Mutating a nanobody against the Defence against restriction A C-terminal domain-containing protein

The starting design is a nanobody (VHH) of 114 residues that sits against helices and a neighbouring strand of a Defence against restriction A C-terminal domain-containing protein. The target sequence may be just one domain of that protein. Every structure and effect described here is predicted, and none rests on a binding measurement.

Target: MIFVPLLHYFKCKNQYSGSEDGMRYLLSPGKRSVPDPDGGEGAQKEEAILTVDIWPDPWALDRTDPALRRKMVFPLTDEGRAAAAEYLSSAYSTDLALWKQRPSILDCEPWSPPPKGEDAESGESK

Starting nanobody: QVQLVESGGGLVQAGGSLRLSCAASGSISSYNMVGWYRQAPGKQRELVAAIIGGHFKIYADSVKGRFTLSRDNAKNTVYLQMNSLKPEDTAVYYCNVASSGSYWGQGTQVTVSS

Modelled complex:
């Protein structure tokens, strides 16, 4: 079972990072704008969210091939935090072959964004 | 061990709708996470929608508001209602259940033409 801090930790604007046997992950509290039904047409309000990023070893998130990155957004609530914890455990168990590869930093290069003017590969998950 | 069989995929024009079904050979209520993944050619599987802890529904941002996940425990079946389909929804859709282990269906192709 992958440990996730209680809601208060994230409400204090703390991130939490960890790994589970080759699966790296980051939980980030944040906000996003959503339509406000009480504020009239076109009004916006902030929704508190918990963003979960998952990627394989060995590089940092921004140095990992975007095709290997996964992102899921949860509400910043007790129920959303519990759902995020279950999502992490399920993601680990569903792709064990990916996580167990764990290439050595001696055998691979970190990903870099393409030069300006070249399109990156399309990625729905990031 | 449970077997999962997907159905309901096919070819549809953009803006159209499809309903995917996943029939399970046993109780799906015993799994902590039940839902749908999809995989487009050359991409990794991504989570589309899931029911967590038997009641909490999550959706990928790219499908939120367009897709609706539901289940029928009496039939051991999970449904994905897909509305307002876009060409980027084109993928093989896989039913998945997970707890300490994970089980997958064979997949059903969804193709959305412009």
């Amino acid at each position: 079972m992958i440990f996730v801090p209680l809601l208060h930790y994230f409400k204090c604007k703390n991130q939490y990072s960890g790994s589970e046997d080759g699966m790296r992950y980051l939980l980030s509290p944040g906000k996003r704008s959503v339509p406000d039904p009480d504020g009239g047409e076109g009004a916006q309000k902030e929704e508190a969210i918990l963003t979960v990023d998952i990627w394989p070893d060995p590089w940092a998130l921004d140095r990992t091939d975007p095709a290997l990155r996964r992102k899921m957004v949860f509400p910043l609530t007790d129920e959303g935090r519990a759902a995020a914890a279950e999502y992490l455990s399920s993601a680990y168990s569903t792709d064990l072959a990916l996580w167990k590869q764990r290439p050595s930093i001696l055998d691979c290069e970190p990903w870099s964004p393409p030069p300006k003017g070249e399109d990156a590969e399309s990625g729905e998950s990031k | 061990q449970v077997q999962l069989v997907e159905s309901g995929g096919g070819l549809v024009q953009a803006g159209g709708s499809l309903r995917l079904s996943c029939a399970a050979s046993g109780s799906i209520s015993s799994y902590n996470m039940v839902g749908w993944y999809r995989q487009a050619p050359g991409k990794q599987r991504e989570l589309v929608a899931a029911i967590i802890g038997g009641h909490f529904k999550i959706y990928a941002d790219s499908v939120k508001g367009r897709f609706t996940l539901s289940r029928d425990n009496a039939k051991n079946t999970v449904y994905l209602q897909m509305n307002s389909l876009k060409p980027e929804d084109t993928a093989v859709y896989y039913c998945n259940v997970a707890s300490s282990g994970s089980y997958w269906g064979q997949g059903t192709q969804v193709t959305v033409s412009s």

Residues are numbered sequentially along each chain, with no antibody numbering scheme. The nanobody's CDR2 lays Ile52, Phe56 and Ile58 over the target's Phe74, Pro75 and the helix carrying Glu79 to Glu86. In CDR1, Asn32 meets target Glu86 and Met33 meets Tyr87. The framework contributes too: Leu47 rests on target Met72 and Tyr87, Trp104 rests on Thr94, and Arg45 and Asp61 form salt bridges with Asp95 and Arg32, respectively.

All mutations are in the nanobody. Each variant is built from and compared with the reference, the best design so far, which is initially the starting design.

What does A98L do? The nanobody's Ala98, in CDR3, only grazes target Ser90.

Prediction: Binding weakens, and the variant cannot be placed on the target with confidence. The branched leucine may be too bulky for the space beside this helix.

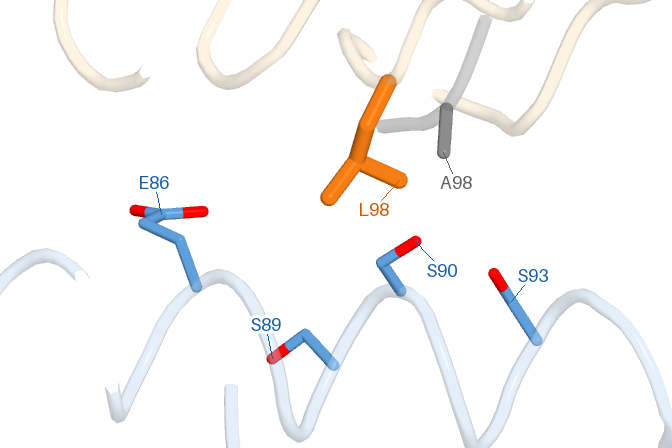
A98L beside target Glu86, Ser89, Ser90 and Ser93, with the old side chain gray, the new one orange and target residues blue. In every panel, a dashed line is a polar contact in that particular model; the discussion ignores those that don't recur across predictions.

What about A98G, which removes the methyl group near target Ser90?

Prediction: There is no appreciable change. Gly98 makes no lasting contact, so the methyl probably contributes little.

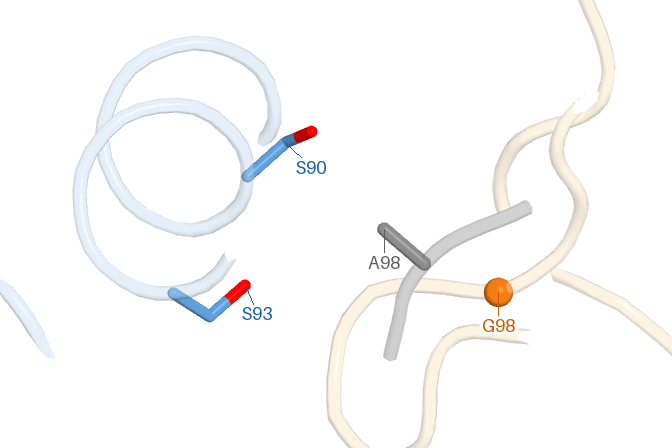
A98G with target Ser90 and Ser93.

How does M33W+Y59M+N96D fare? Met33 leans on target Tyr87, while Tyr59 and Asn96 brush target Met72 and Thr94, respectively.

Prediction: The result is a large predicted loss, with no reliable placement. Tryptophan may crowd the helix and aspartate adds a charge, but this variant cannot separate the causes.

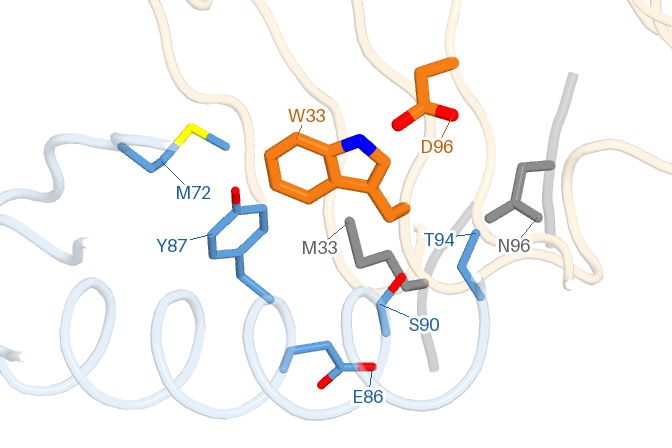
M33W and N96D with target Met72, Glu86, Tyr87, Ser90 and Thr94.

What follows from G54N+A98T+S99D? Neither Gly54 nor Ser99 has a steady target partner, and Ala98 lightly touches target Ser90.

Prediction: Binding stays about level. Thr98 settles against Ser90, while Asn54 and Asp99 find no regular partner, which may explain why they are tolerated.

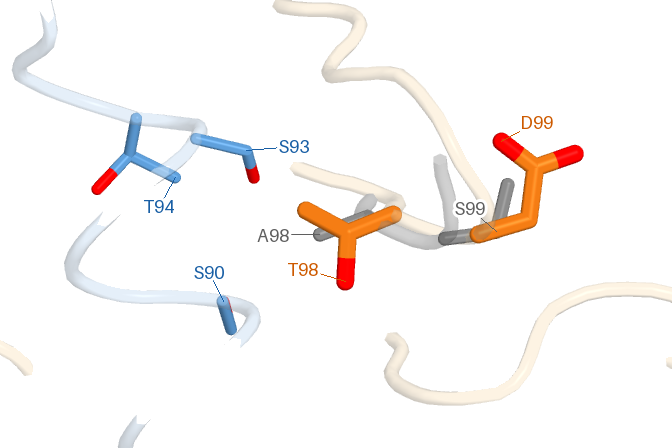
A98T and S99D near target Ser90, Ser93 and Thr94.

What happens with I52P+F56W+A98S? Ile52 rests on target Ala83 and Glu86, Phe56 covers Pro75, Glu79, Gly80 and Ala83, and Ala98 skims Ser90.

Prediction: This is a far poorer predicted binder, and its position is uncertain. Proline could distort CDR2, and tryptophan could overfill the shallow surface that phenylalanine covers, though neither mutation is isolated.

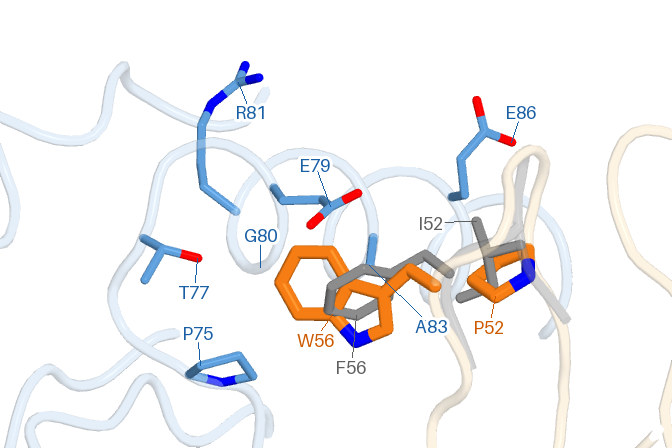
F56W and I52P, overlaid on the reference pose, with target Pro75, Glu79, Gly80, Ala83 and Glu86.

What is the effect of Y59S+A98N? Tyr59 has only a glancing contact with target Met72, as Ala98 does with Ser90.

Prediction: The variant is on a par with the reference. Ser59 still grazes Met72, and Asn98 lies against Ser90 while hydrogen bonding to target Ser93 and Thr94. Those bonds may merely replace bonds to water, or the lost tyrosine may offset them.

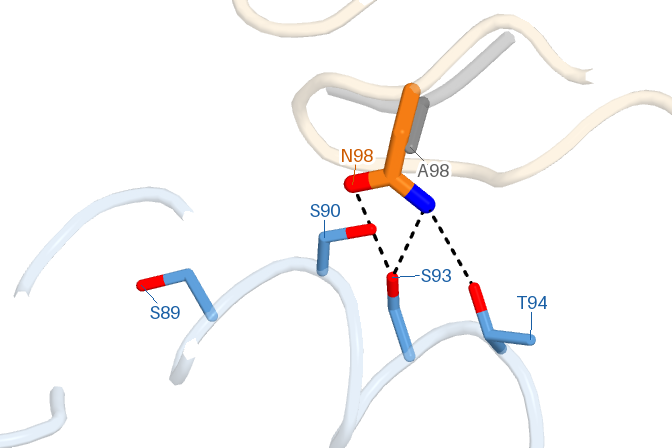
A98N with target Ser89, Ser90, Ser93 and Thr94.

How does M33F+A98T+S100N compare? Met33 contacts target Tyr87, while Ala98 and Ser100 just reach Ser90 and Ser93, respectively.

Prediction: Binding is essentially unchanged. Phe33 and Thr98 both lie against Ser90, and Asn100 has no stable contact. The ring seems to trade one contact for another.

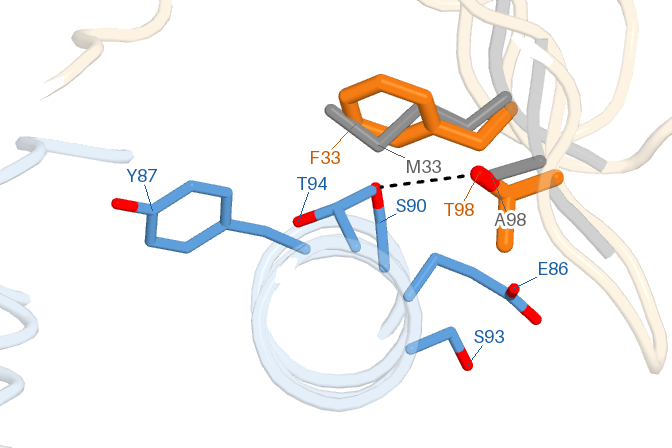
M33F and A98T with target Glu86, Tyr87, Ser90, Ser93 and Thr94.

What does I52W+S102P do? Ile52 sits on target Ala83 and Glu86, and Ser102 brushes Ser93 and Thr94.

Prediction: The pair is predicted to weaken binding, and no dependable pose emerges. The indole may be too large to sit against the helix, or proline may bend CDR3 unfavorably.

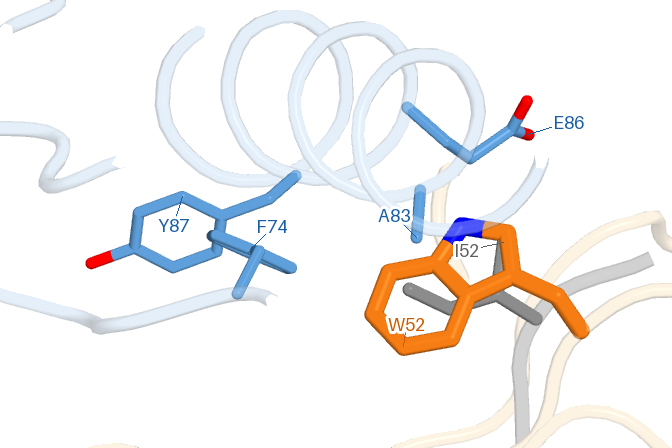
I52W with target Phe74, Ala83, Glu86 and Tyr87.

What does N96D do alone? Asn96 makes only slight contact with target Thr94.

Prediction: It brings a predicted loss and leaves the placement in doubt. Aspartate is nearly the same shape as asparagine, so its charge is the likely cause, perhaps through partial burial or proximity to target Asp95. It may account for part of the loss with M33W+Y59M+N96D.

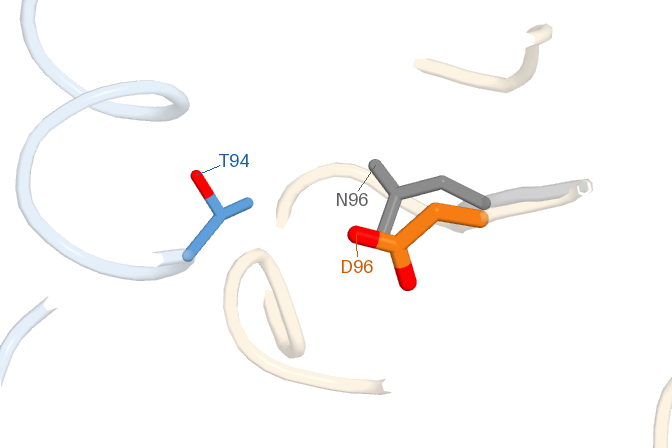
N96D, overlaid on the reference pose, beside target Thr94.

What comes of I58L+A98S? Ile58 lies on target Phe74, and Ala98 is at the edge of contact with Ser90.

Prediction: This is a better predicted binder and becomes the reference. Leu58 reaches both Met72 and Phe74, Ser98 hydrogen bonds to Ser90, and the nanobody's Asn32 gains a hydrogen bond to target Glu86. Leucine's shape plausibly suits the hydrophobic strand and serine's hydroxyl the polar helix face, but the credit cannot be divided.

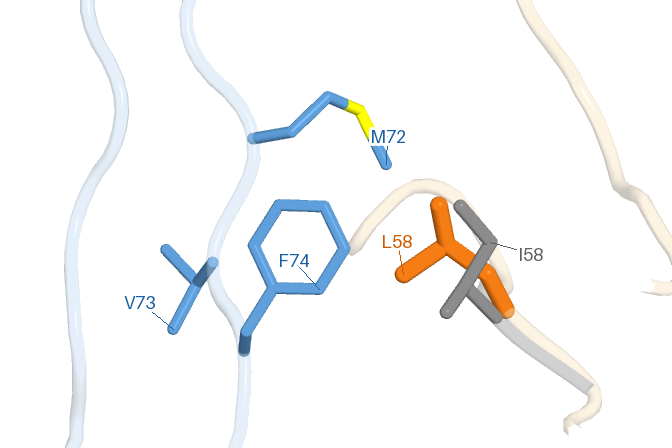
I58L with target Met72, Val73 and Phe74.

How does L58V+S100W+G101S fare? Leu58 spans target Met72 and Phe74, while Ser100 and Gly101 skim Ser93.

Prediction: Binding weakens. Val58 keeps both partners, Trp100 reaches target Met1, and Ser101 still skims Ser93. Elsewhere, the nanobody's Ile52, Ser98 and Ser102 gain packing against target Phe74, Ser90 and Ser93, respectively, but Leu47 loses Tyr87. That loss or the shorter valine may matter, though the contacts give no clear explanation.

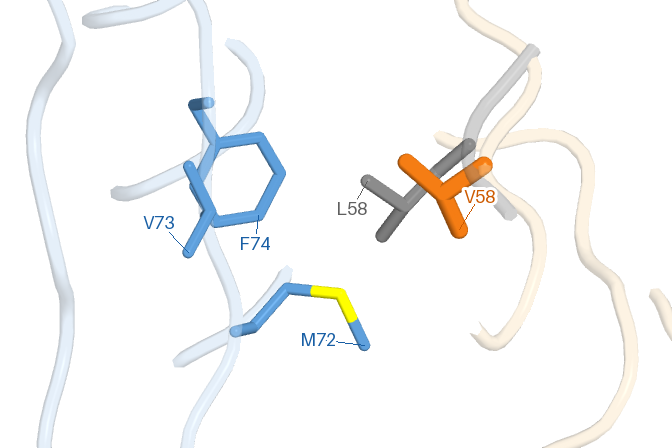
L58V with target Met72, Val73 and Phe74.

What about I52L+F56L+S99P? Ile52 meets target Ala83 and Glu86, Phe56 stretches from Pro75 to Glu79, Gly80 and Ala83, and Ser99 grazes Ser93.

Prediction: A large predicted loss follows, with no trustworthy placement. Leucine at 56 probably cannot match the ring's broad, flat contact, and proline may also constrain CDR3.

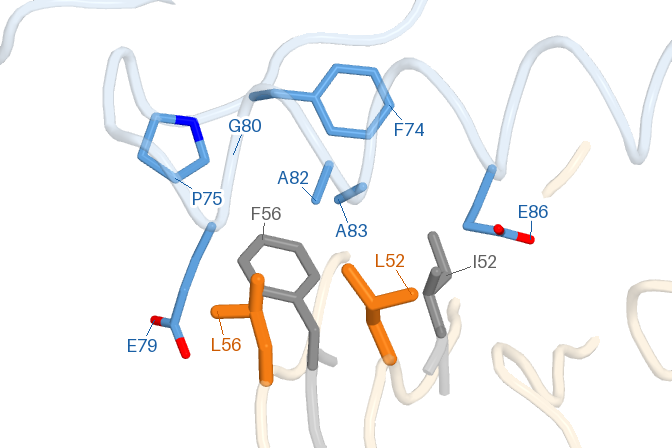
F56L and I52L with target Phe74, Pro75, Glu79, Gly80, Ala83 and Glu86.

What happens with F56V+S98L+S102Q? Phe56 covers the target patch around Gly80, Ser98 hydrogen bonds to Ser90, and Ser102 now rests on Thr94 and hydrogen bonds to it.

Prediction: Binding weakens greatly, and the pose is unresolved. The variant gives up a ring and two hydroxyls that touch the target, and it includes the leucine at 98 that was unfavorable alone. Any of these could contribute.

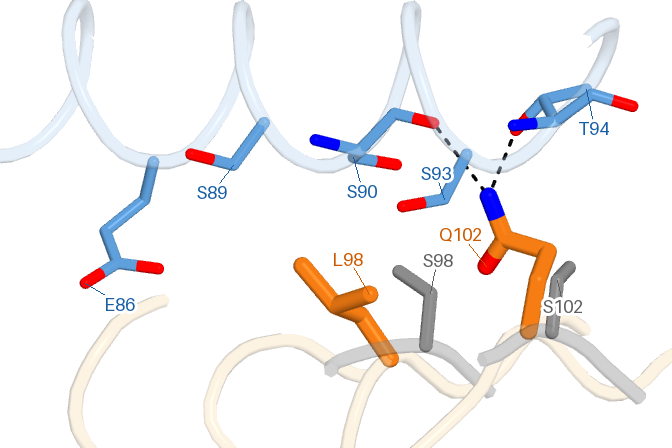
S102Q and S98L with target Glu86, Ser89, Ser90, Ser93 and Thr94.

And F56L+S102L? Phe56 lies across target Pro75, Glu79, Gly80 and Ala83, and Ser102 bonds to Thr94.

Prediction: It is a much poorer predicted binder and cannot be positioned reliably. Every variant that replaces Phe56 suffers a large loss, which points to the ring's importance. However, each carries other mutations, and here leucine at 102 also removes a hydrogen-bonding group.

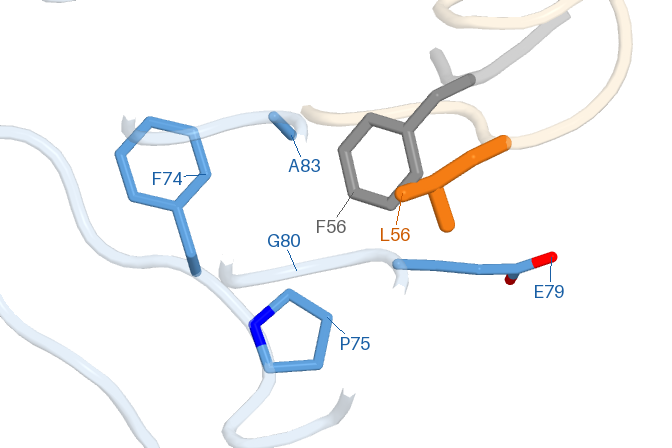
F56L with target Phe74, Pro75, Glu79, Gly80 and Ala83.

What is the effect of I52V+S100R+G101D? Ile52 contacts target Ala83 and Glu86, and Ser100 and Gly101 lightly touch Ser93.

Prediction: These mutations are predicted to weaken binding. Val52 keeps the same partners, Arg100 only grazes Ser93, and Asp101 has no steady contact. Valine may fill the space less well, and neither new charge finds a salt bridge, but the cause remains unclear.

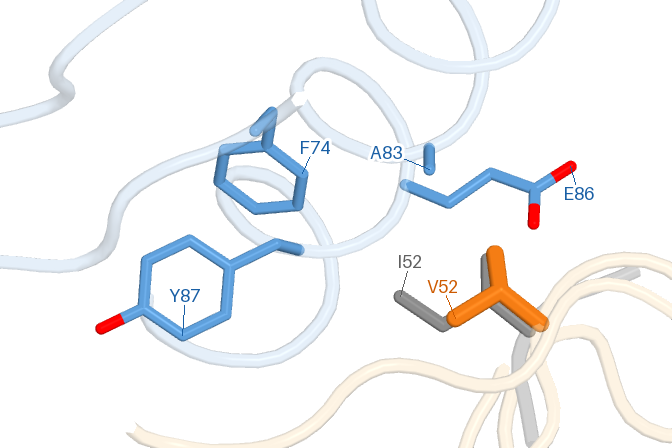
I52V with target Phe74, Ala83, Glu86 and Tyr87.

What does G101N do? Gly101 sits just within reach of target Ser93.

Prediction: It makes no clear difference. Asn101 has no persistent contact and probably faces solvent. The hydrogen bond from the nanobody's Asn32 to target Glu86 disappears, suggesting that this bond is not essential.

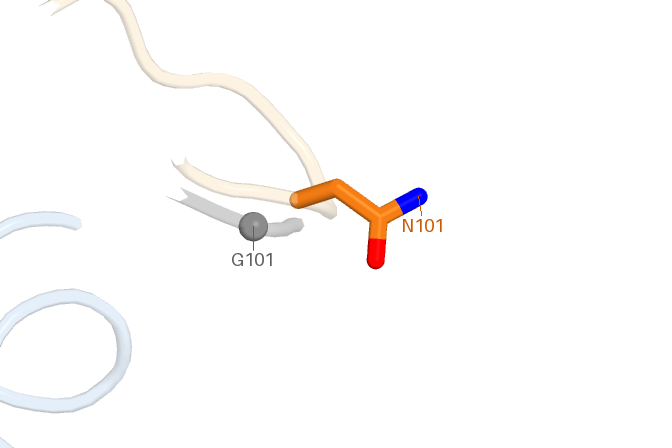
G101N, with no target residue close enough to be drawn.

What follows from G53L? Gly53, in CDR2, has no consistent contact with the target.

Prediction: The mutation gives a predicted gain, and this variant becomes the reference. Leu53 rests against target Ala82. Alanine's small side chain leaves room on the helix, and leucine probably buries nonpolar surface that glycine could not reach.

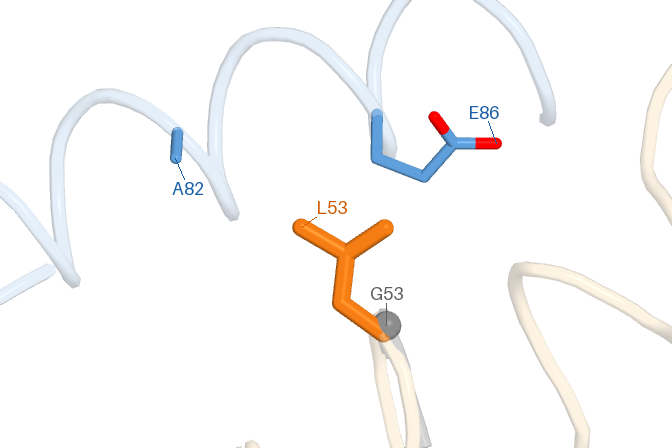
G53L with target Ala82 and Glu86.

How does M33F+I52L+Y59F compare? In this reference, Met33 touches target Tyr87 and Ser90, Ile52 touches Ala83 and Glu86, and Tyr59 brushes Met72.

Prediction: The combination is predicted to strengthen binding and is carried forward. Phe33 lies on Ser90, Leu52 lies on Ala83, and Phe59 still only brushes Met72. No new partner explains the gain, although the fit may be snugger beside Leu53. M33F appeared earlier in a neutral variant and I52L in a much poorer one, so no single mutation can take the credit.

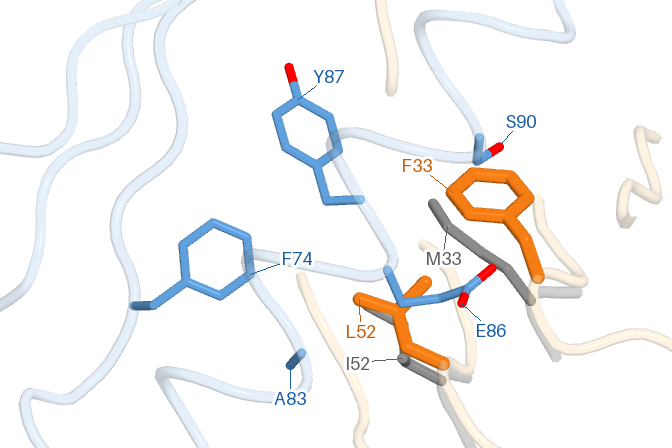
I52L and M33F with target Phe74, Ala83, Glu86, Tyr87 and Ser90.

The best design overall carries M33F+I52L+G53L+I58L+Y59F+A98S. It is a far better predicted binder than the starting design, and its interface is modelled with confidence.

Final nanobody: QVQLVESGGGLVQAGGSLRLSCAASGSISSYNFVGWYRQAPGKQRELVAAILLGHFKLFADSVKGRFTLSRDNAKNTVYLQMNSLKPEDTAVYYCNVSSSGSYWGQGTQVTVSS

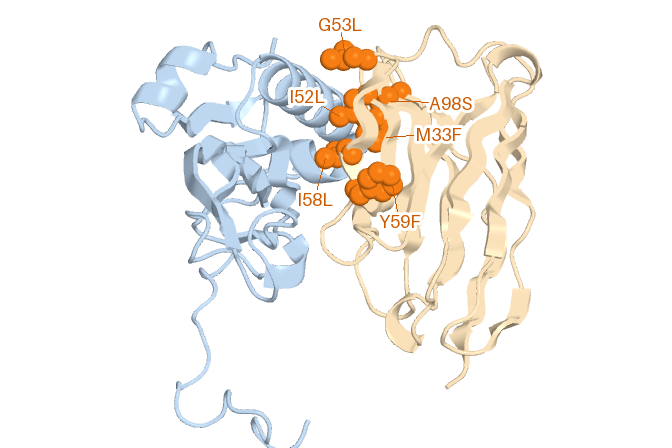
The whole final complex, with the target pale blue, the nanobody pale orange and side chains that differ from the start as orange spheres.

What does this target want from a binder? The predictions favor a hydrophobic CDR2 fitted to the strand and the adjoining helix. Phe56 appears central, covering target Phe74, Pro75, Glu79, Gly80 and Ala83. Around it, leucines suit position 52 against Ala83, position 53 against Ala82 and Glu86, and position 58 against Met72 and Phe74. Of these, only Leu53 shows a gain in isolation. The nanobody's His55 adds a hydrogen bond to target Glu79.

Farther along the helix, the predictions favor small polar side chains, with Ser98 bonding to target Ser90 and Ser102 to Thr94, although position 98 also tolerates glycine, alanine, threonine and asparagine. In CDR1, Phe33 fits against target Ser90 and Asn32 against Glu86. The framework contacts of Leu47 and Trp104 and the salt bridges of Arg45 and Asp61 remain in the final design, though none is tested by mutation.

The clearest things to avoid are leucine at 98 and aspartate at 96, each a predicted loss alone. With less certainty, since they occur only in combinations, the predictions also disfavor replacing Phe56 or Ser102, putting tryptophan at 33 or 52, shortening 52 or 58 to valine, and introducing proline at 52, 99 or 102.